# Designing a nanobody against a DUF4365 protein

The target is a DUF4365 domain-containing protein from Pseudomonadota: MDALLADSDTKEAYSIAYVCAVAASAGYAVATRHHDRDSIDLTIEAGESMRLKIDIQIKATVNLDGDGTTFRYALKQKNYDDLRIETQTPRILVVLHLPPEKEHWLTILDQELTLRNCAYWVCLTGLPVNDNQTSTTIDVPASNSFNTESLIELMRKSRSGRIS

The starting binder is a nanobody: EVQLVESGGGLVQAGGSLRLSCAASGFTGRIIAMYWYRQAPGKEREWVAAILFFGSTFYADSVKGRFTISRDNSKNTVYLQMNSLKPEDTAVYYCNVLIMESKHHLDNYWGQGTQVTVSS

The site centres on a target helix running from acidic D9 and E12, past Y14 and I16, to an alanine-rich stretch around C20. Nearby lie strand residues such as T32, I40, L113 and L115, and a polar loop from H34 to S39. Every structure and binding outcome here is computed, not measured in an assay.

Numbering is sequential along each chain, without an antibody scheme. Each candidate is compared with the parent, the best design so far. The starting nanobody has no reliable modelled placement, so its contacts are unknown.

## The three binding loops

If you try I32V in the binder's CDR1 and F53L in CDR2, what would you anticipate? A predicted decline in binding. Both edits shrink a hydrophobic side chain, but the placement remains uncertain, so contacts offer no explanation.

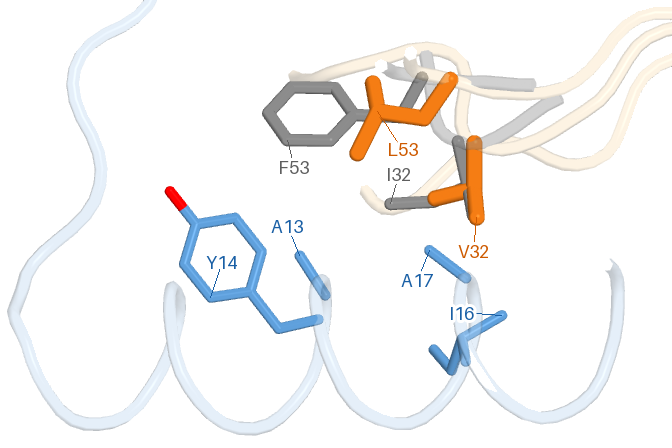
I32V and F53L near target A13, Y14, I16 and A17, with old side chains gray, new ones orange and target residues blue. The close-ups each come from a single predicted structure, whose polar contacts are dashed; some don't hold up in repeat predictions, and the text doesn't count them.

Should F53W and F58M in CDR2, with L106F in CDR3, be avoided? As a set, yes: predicted binding drops. Aromatic bulk grows at binder positions 53 and 106 and disappears at 58, without yielding a trustworthy complex.

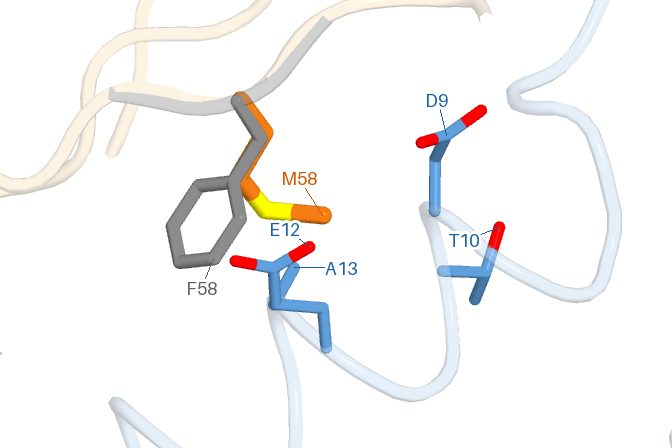
F58M near target D9, T10, E12 and A13, with the old binder laid onto the new pose.

Is it worth pairing F58G in CDR2 with L98M and L106F in CDR3? Probably not; binding is predicted to fall, and the binder still finds no definite position. L106F now appears in two losing candidates, though never alone.

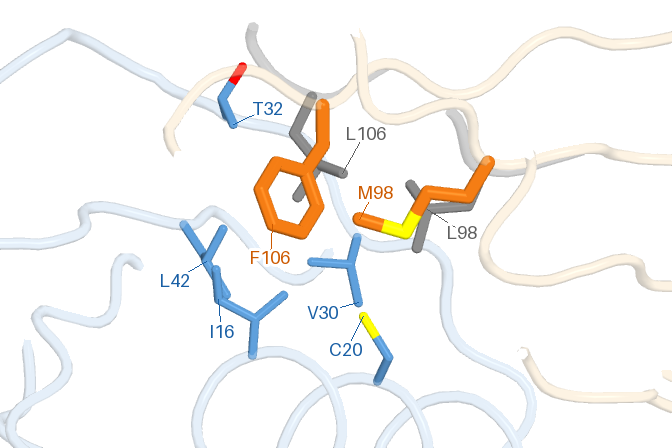
L106F and L98M near target I16, C20, V30, T32 and L42, with the old binder laid onto the new pose.

Would F53Y, with S102T and N108H in CDR3, help or hurt? Hurt, according to the prediction. These edits add a hydroxyl, a methyl and a ring, but no dependable interface emerges to show which matters.

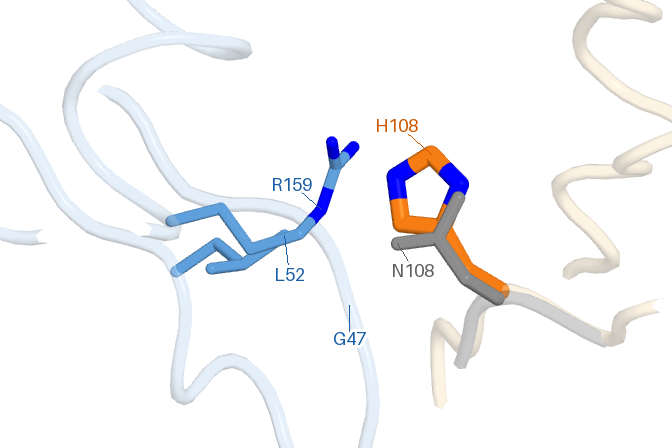
N108H near target G47, L52 and R159, with the old binder laid onto the new pose.

Is combining Y35I in CDR1 with F53Y and F58L deleterious? Yes, modelled binding declines. Two aromatic rings become aliphatic side chains, and the arrangement stays unresolved. The starting design remains the parent.

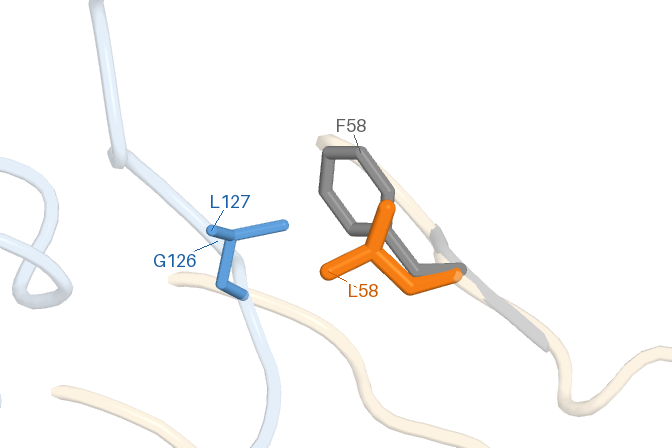
F58L near target G126 and L127, with the old binder laid onto the new pose.

## The helix face and its acidic end

Suppose you make I32V, L52I and L106V, one edit in each loop. What would you expect? A predicted improvement, and the complex now takes a definite shape. Binder V32 rests against target I16 and A17, I52 against A17 and C20, and V106 against I16, T32 and I40.

All three new side chains are hydrophobic and branch close to the backbone. Such compact, relatively rigid shapes plausibly suit a helix face made largely of small residues, although no single edit can claim the gain. This candidate becomes the parent.

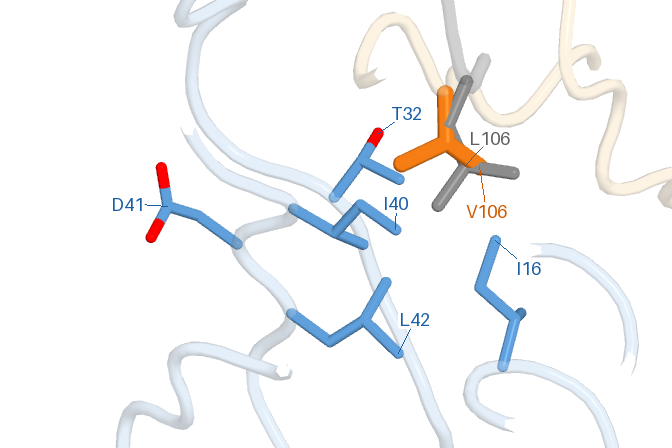
L106V beside target I16, T32, I40, D41 and L42.

Binder F53 lies against target Y14 and A17, while M100 in CDR3 covers D9, E12, A13 and I16. Should F53D with M100Y be avoided? No, predicted binding rises sharply. Y100 keeps the methionine's contacts and adds hydrogen bonds to target D9 and E12, and the backbone of binder K103 gains one to D9. D53 only grazes A17.

Tyrosine seems well suited to this boundary, offering a ring to the nonpolar residues and a hydroxyl to the acids. It is the likelier source of the gain, since position 53 loses contact, but the edits are not tested separately. Both are carried forward.

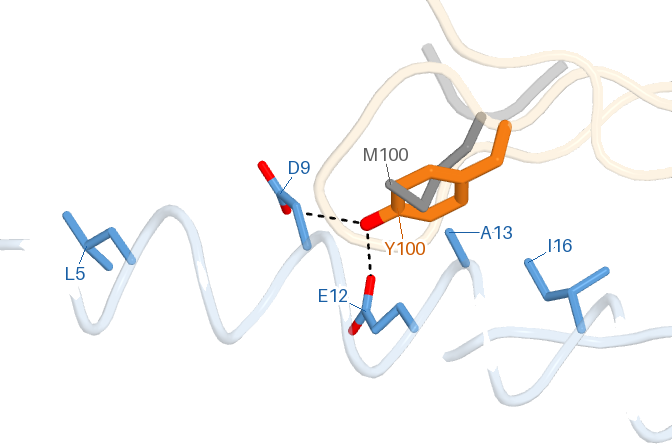
M100Y beside target L5, D9, E12, A13 and I16.

Are V32L, Y100K and K103Y worth trying? Binder V32 meets target I16 and A17, Y100 bonds to D9 and E12, and K103 reaches D9 through its backbone. Probably not: predicted binding falls steeply, and the placement becomes unreliable. Lysine might look attractive beside two acids, but it lacks the ring's broad packing surface. The other edits may also disturb the fit.

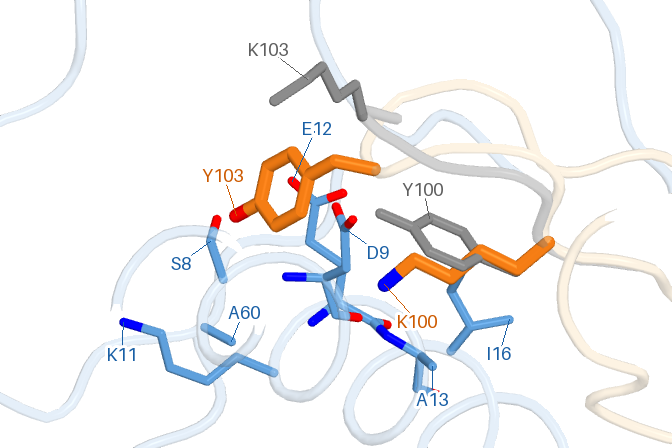
Y100K and K103Y near target D9, E12, A13 and I16, with the candidate laid onto the parent's pose.

## CDR3 and the edge of CDR1

Binder R30 in CDR1 brushes target A13 and Y14. H104 in CDR3 hydrogen-bonds to E12 through both backbone and side chain, and nestles against D38 and S39. Would R30Y with H104Y help or hurt? The prediction is that they hurt badly, leaving no clear binding mode. Tyrosine is longer than histidine and may be unable to make the same bonds in that polar niche.

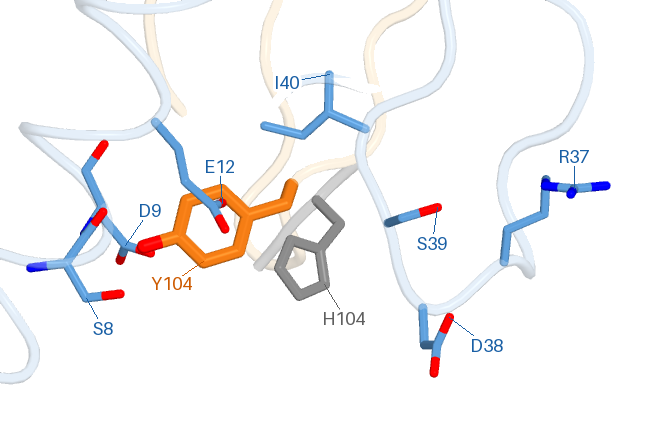
H104Y near target E12, R37, D38, S39 and I40, with the candidate laid onto the parent's pose.

Is S102K with H104N deleterious, given that binder S102 only skims target D9 and H104 bonds to E12? Yes, strongly so in the model, which no longer settles on a complex. Asparagine can donate hydrogen bonds, so polarity alone may be insufficient here; histidine's ring shape could matter too. The added lysine's share is unknown.

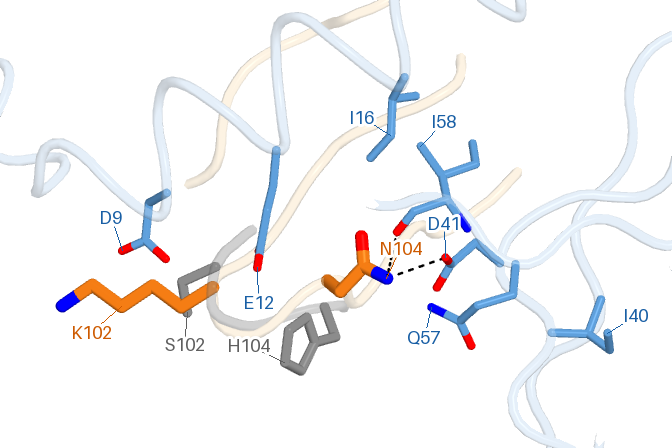
H104N and S102K with target D9, E12, I16, I40 and D41.

What would you anticipate from R30T and V106T, where binder R30 is peripheral and V106 sits against target I16 and T32? A large predicted decline, with no dependable placement. Threonine has nearly valine's shape but swaps a methyl for a hydroxyl. Burying that polar group against I16 could be costly, though R30T may contribute.

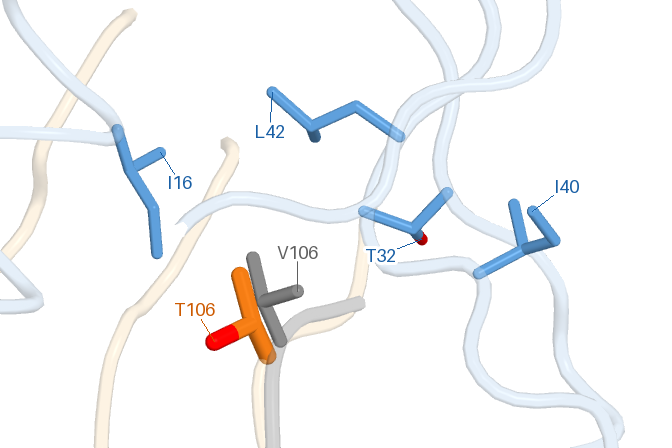
V106T with target I16, T32, I40 and L42.

## Along the helix with CDR2 and CDR3

Binder F54 in CDR2 occupies a hydrophobic patch formed by target Y14, A17, L106, L113 and L115, while R30 lightly touches the helix. Should R30K with F54M be avoided? Yes, predicted binding drops heavily and the docking becomes uncertain. Both edits look conservative, but flexible methionine probably fills this patch less well than a flat phenyl ring.

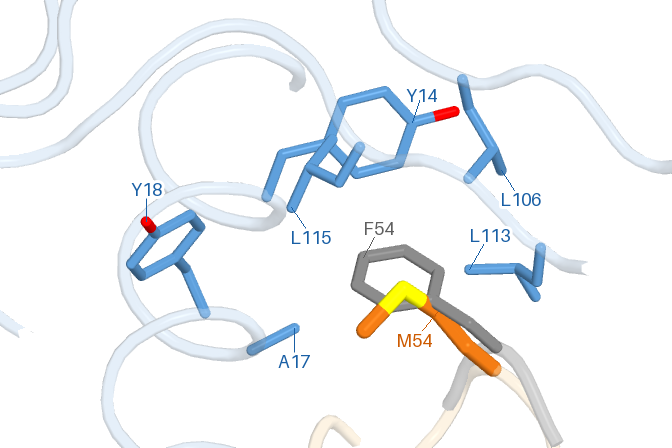
F54M with target Y14, A17, Y18, L106, L113 and L115.

How about R30S, Y100L and V106R, replacing the binder's peripheral arginine, its hydroxyl donor to target D9 and E12, and its valine against I16 and T32? Probably not worth it; a large loss is predicted, without a credible complex. Leucine cannot supply tyrosine's side-chain bonds, and arginine brings length and charge to a compact nonpolar contact. Every R30 replacement accompanies an edit to a more engaged residue, so its own importance remains unclear.

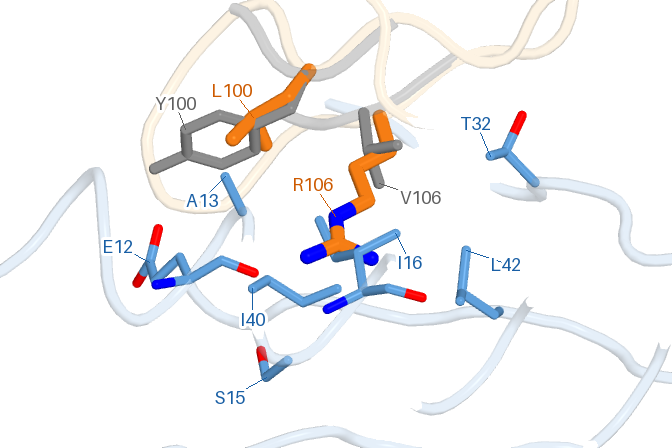
V106R and Y100L near target E12, A13, I16, T32 and I40, with the candidate laid onto the parent's pose.

Would Y100M, S102G and H104R help or hurt? Binder Y100 and H104 both bond to target E12, and S102 just reaches D9. They hurt greatly in the prediction, and the interface is no longer well defined. Both ring side chains serving E12 are gone, and glycine may loosen the loop between them. Arginine's favorable charge apparently cannot compensate.

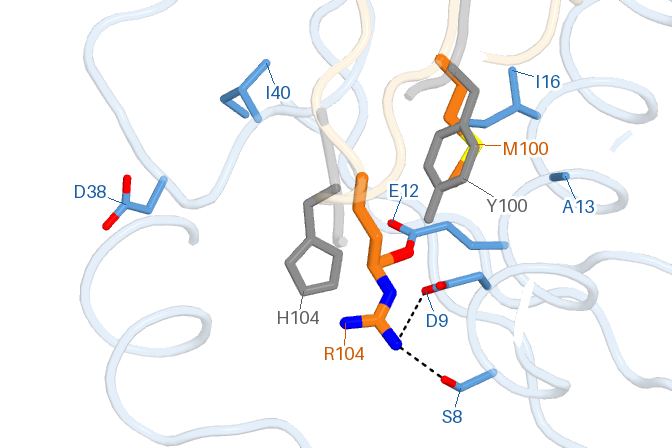
H104R and Y100M with target D9, E12, A13, I16, D38 and I40.

Further along the helix, binder I52 contacts target A17, C20 and A21, and F58 covers A21, A24 and S25. Are I52V and F58R deleterious together with S102L, at the fringe of D9? Yes, predicted binding is much weaker, with no secure placement. Valine offers less packing surface, and this stretch of helix has no acid to pair with arginine. Either could explain the loss, and S102L cannot be excluded.

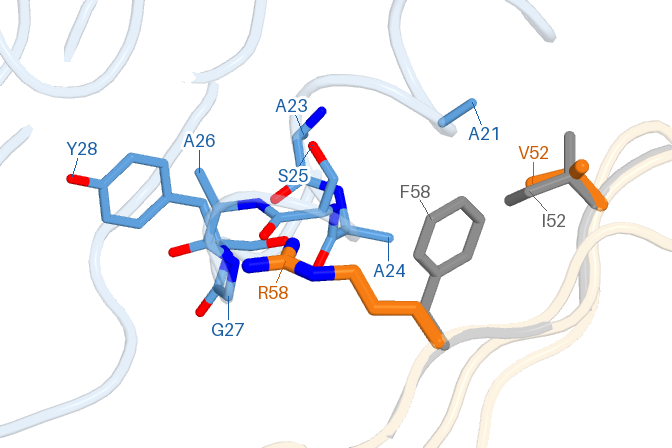
F58R and I52V near target A21, A24, S25 and G27, with the candidate laid onto the parent's pose.

If you try A50G and F58Q in CDR2, where A50 grazes target A24 and F58 lies over A21, A24 and S25, what follows? A steep predicted decline, again without a reliable complex. Small target side chains probably leave a shallow surface that a phenyl ring covers better than glutamine. Every candidate replacing binder F58 fares worse, although each carries other edits.

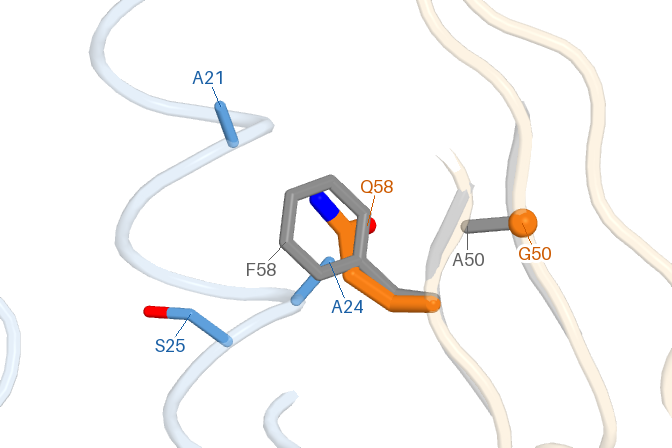
F58Q and A50G near target A21, A24 and S25, with the candidate laid onto the parent's pose.

## The helix and the neighboring polar loop

Binder V32 touches target I16 and A17, D53 has only glancing contact with A17, and H105 in CDR3 brushes H35. Should V32I, D53M and H105R be avoided? No, together they boost predicted binding. The restored I32 also reaches target A13, and M53 lies against Y14 and A17. Binder H104 gains packing against target R37 and a hydrogen bond to its backbone, while binder A33 loses contact with C20.

Fuller hydrophobic coverage of the helix is a plausible cause. R105 sits near the like-charged target R37, so it may be tolerated rather than helpful. All three edits pass to the new parent.

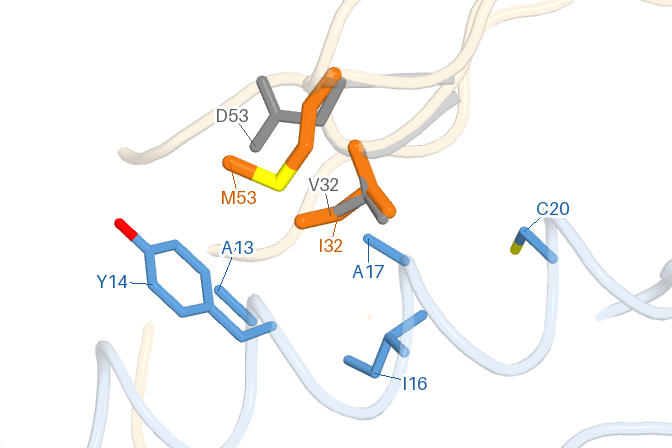
V32I and D53M beside target A13, Y14, I16, A17 and C20.

Binder Y100 bonds to target D9 and E12, H104 links E12 with the R37 and S39 backbones, and D107 bonds to H34. Is it worth making Y100M, H104R and D107E? Probably not; binding is predicted to fall, though the complex stays defined. M100 packs without hydrogen bonding, R104 makes no lasting contact, and binder K103 loses its bond to D9. E107 still bonds to H34.

A new salt bridge from binder E44 to target R51 and the end of R105's close approach to R37 are not enough to offset this. The lost bonds around D9 and E12 are the likeliest cause, and the parent stands.

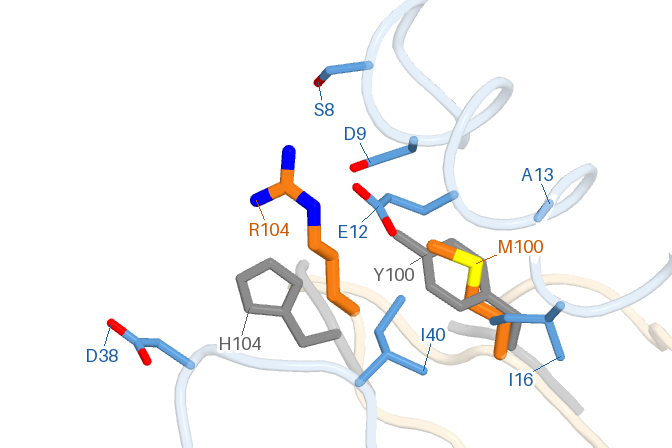
H104R and Y100M beside target D9, E12, A13, I16, D38 and I40.

## What this target wants

The best design carries L52I, F53M, M100Y, H105R and L106V, and is predicted to bind far better than the start, with a well-defined interface: EVQLVESGGGLVQAGGSLRLSCAASGFTGRIIAMYWYRQAPGKEREWVAAIIMFGSTFYADSVKGRFTISRDNSKNTVYLQMNSLKPEDTAVYYCNVLIYESKHRVDNYWGQGTQVTVSS

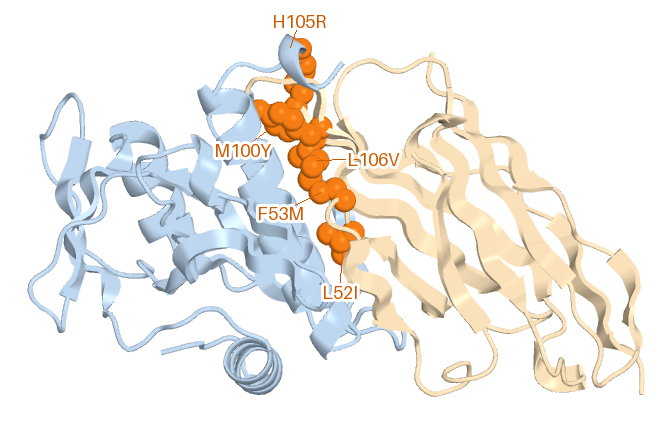
The whole final complex, with the target pale blue, the binder pale orange and side chains that differ from the start as orange spheres.

The predictions favor a hydrophobic cover for the target helix. Compact branched side chains suit binder positions 32, 52 and 106, around target I16, A17 and C20, with methionine at 53 beside Y14. Binder F54 fills the leucine-rich patch, while F58 and framework W47 cover the area around target A24.

At the acidic end, they favor rings that also hydrogen-bond: binder Y100 for target D9 and E12, and H104 for E12 and the adjoining loop. Bonds from the binder's K103 backbone to D9, D107 to H34, and N108 to the T32 backbone complete the polar contacts.

The modelled outcomes argue against polar side chains at binder positions 58 and 106, losing the ring at 54, and replacing Y100 or H104, even with positive charges that seem to match the acids. Because the edits always come in groups, each of these preferences is an inference.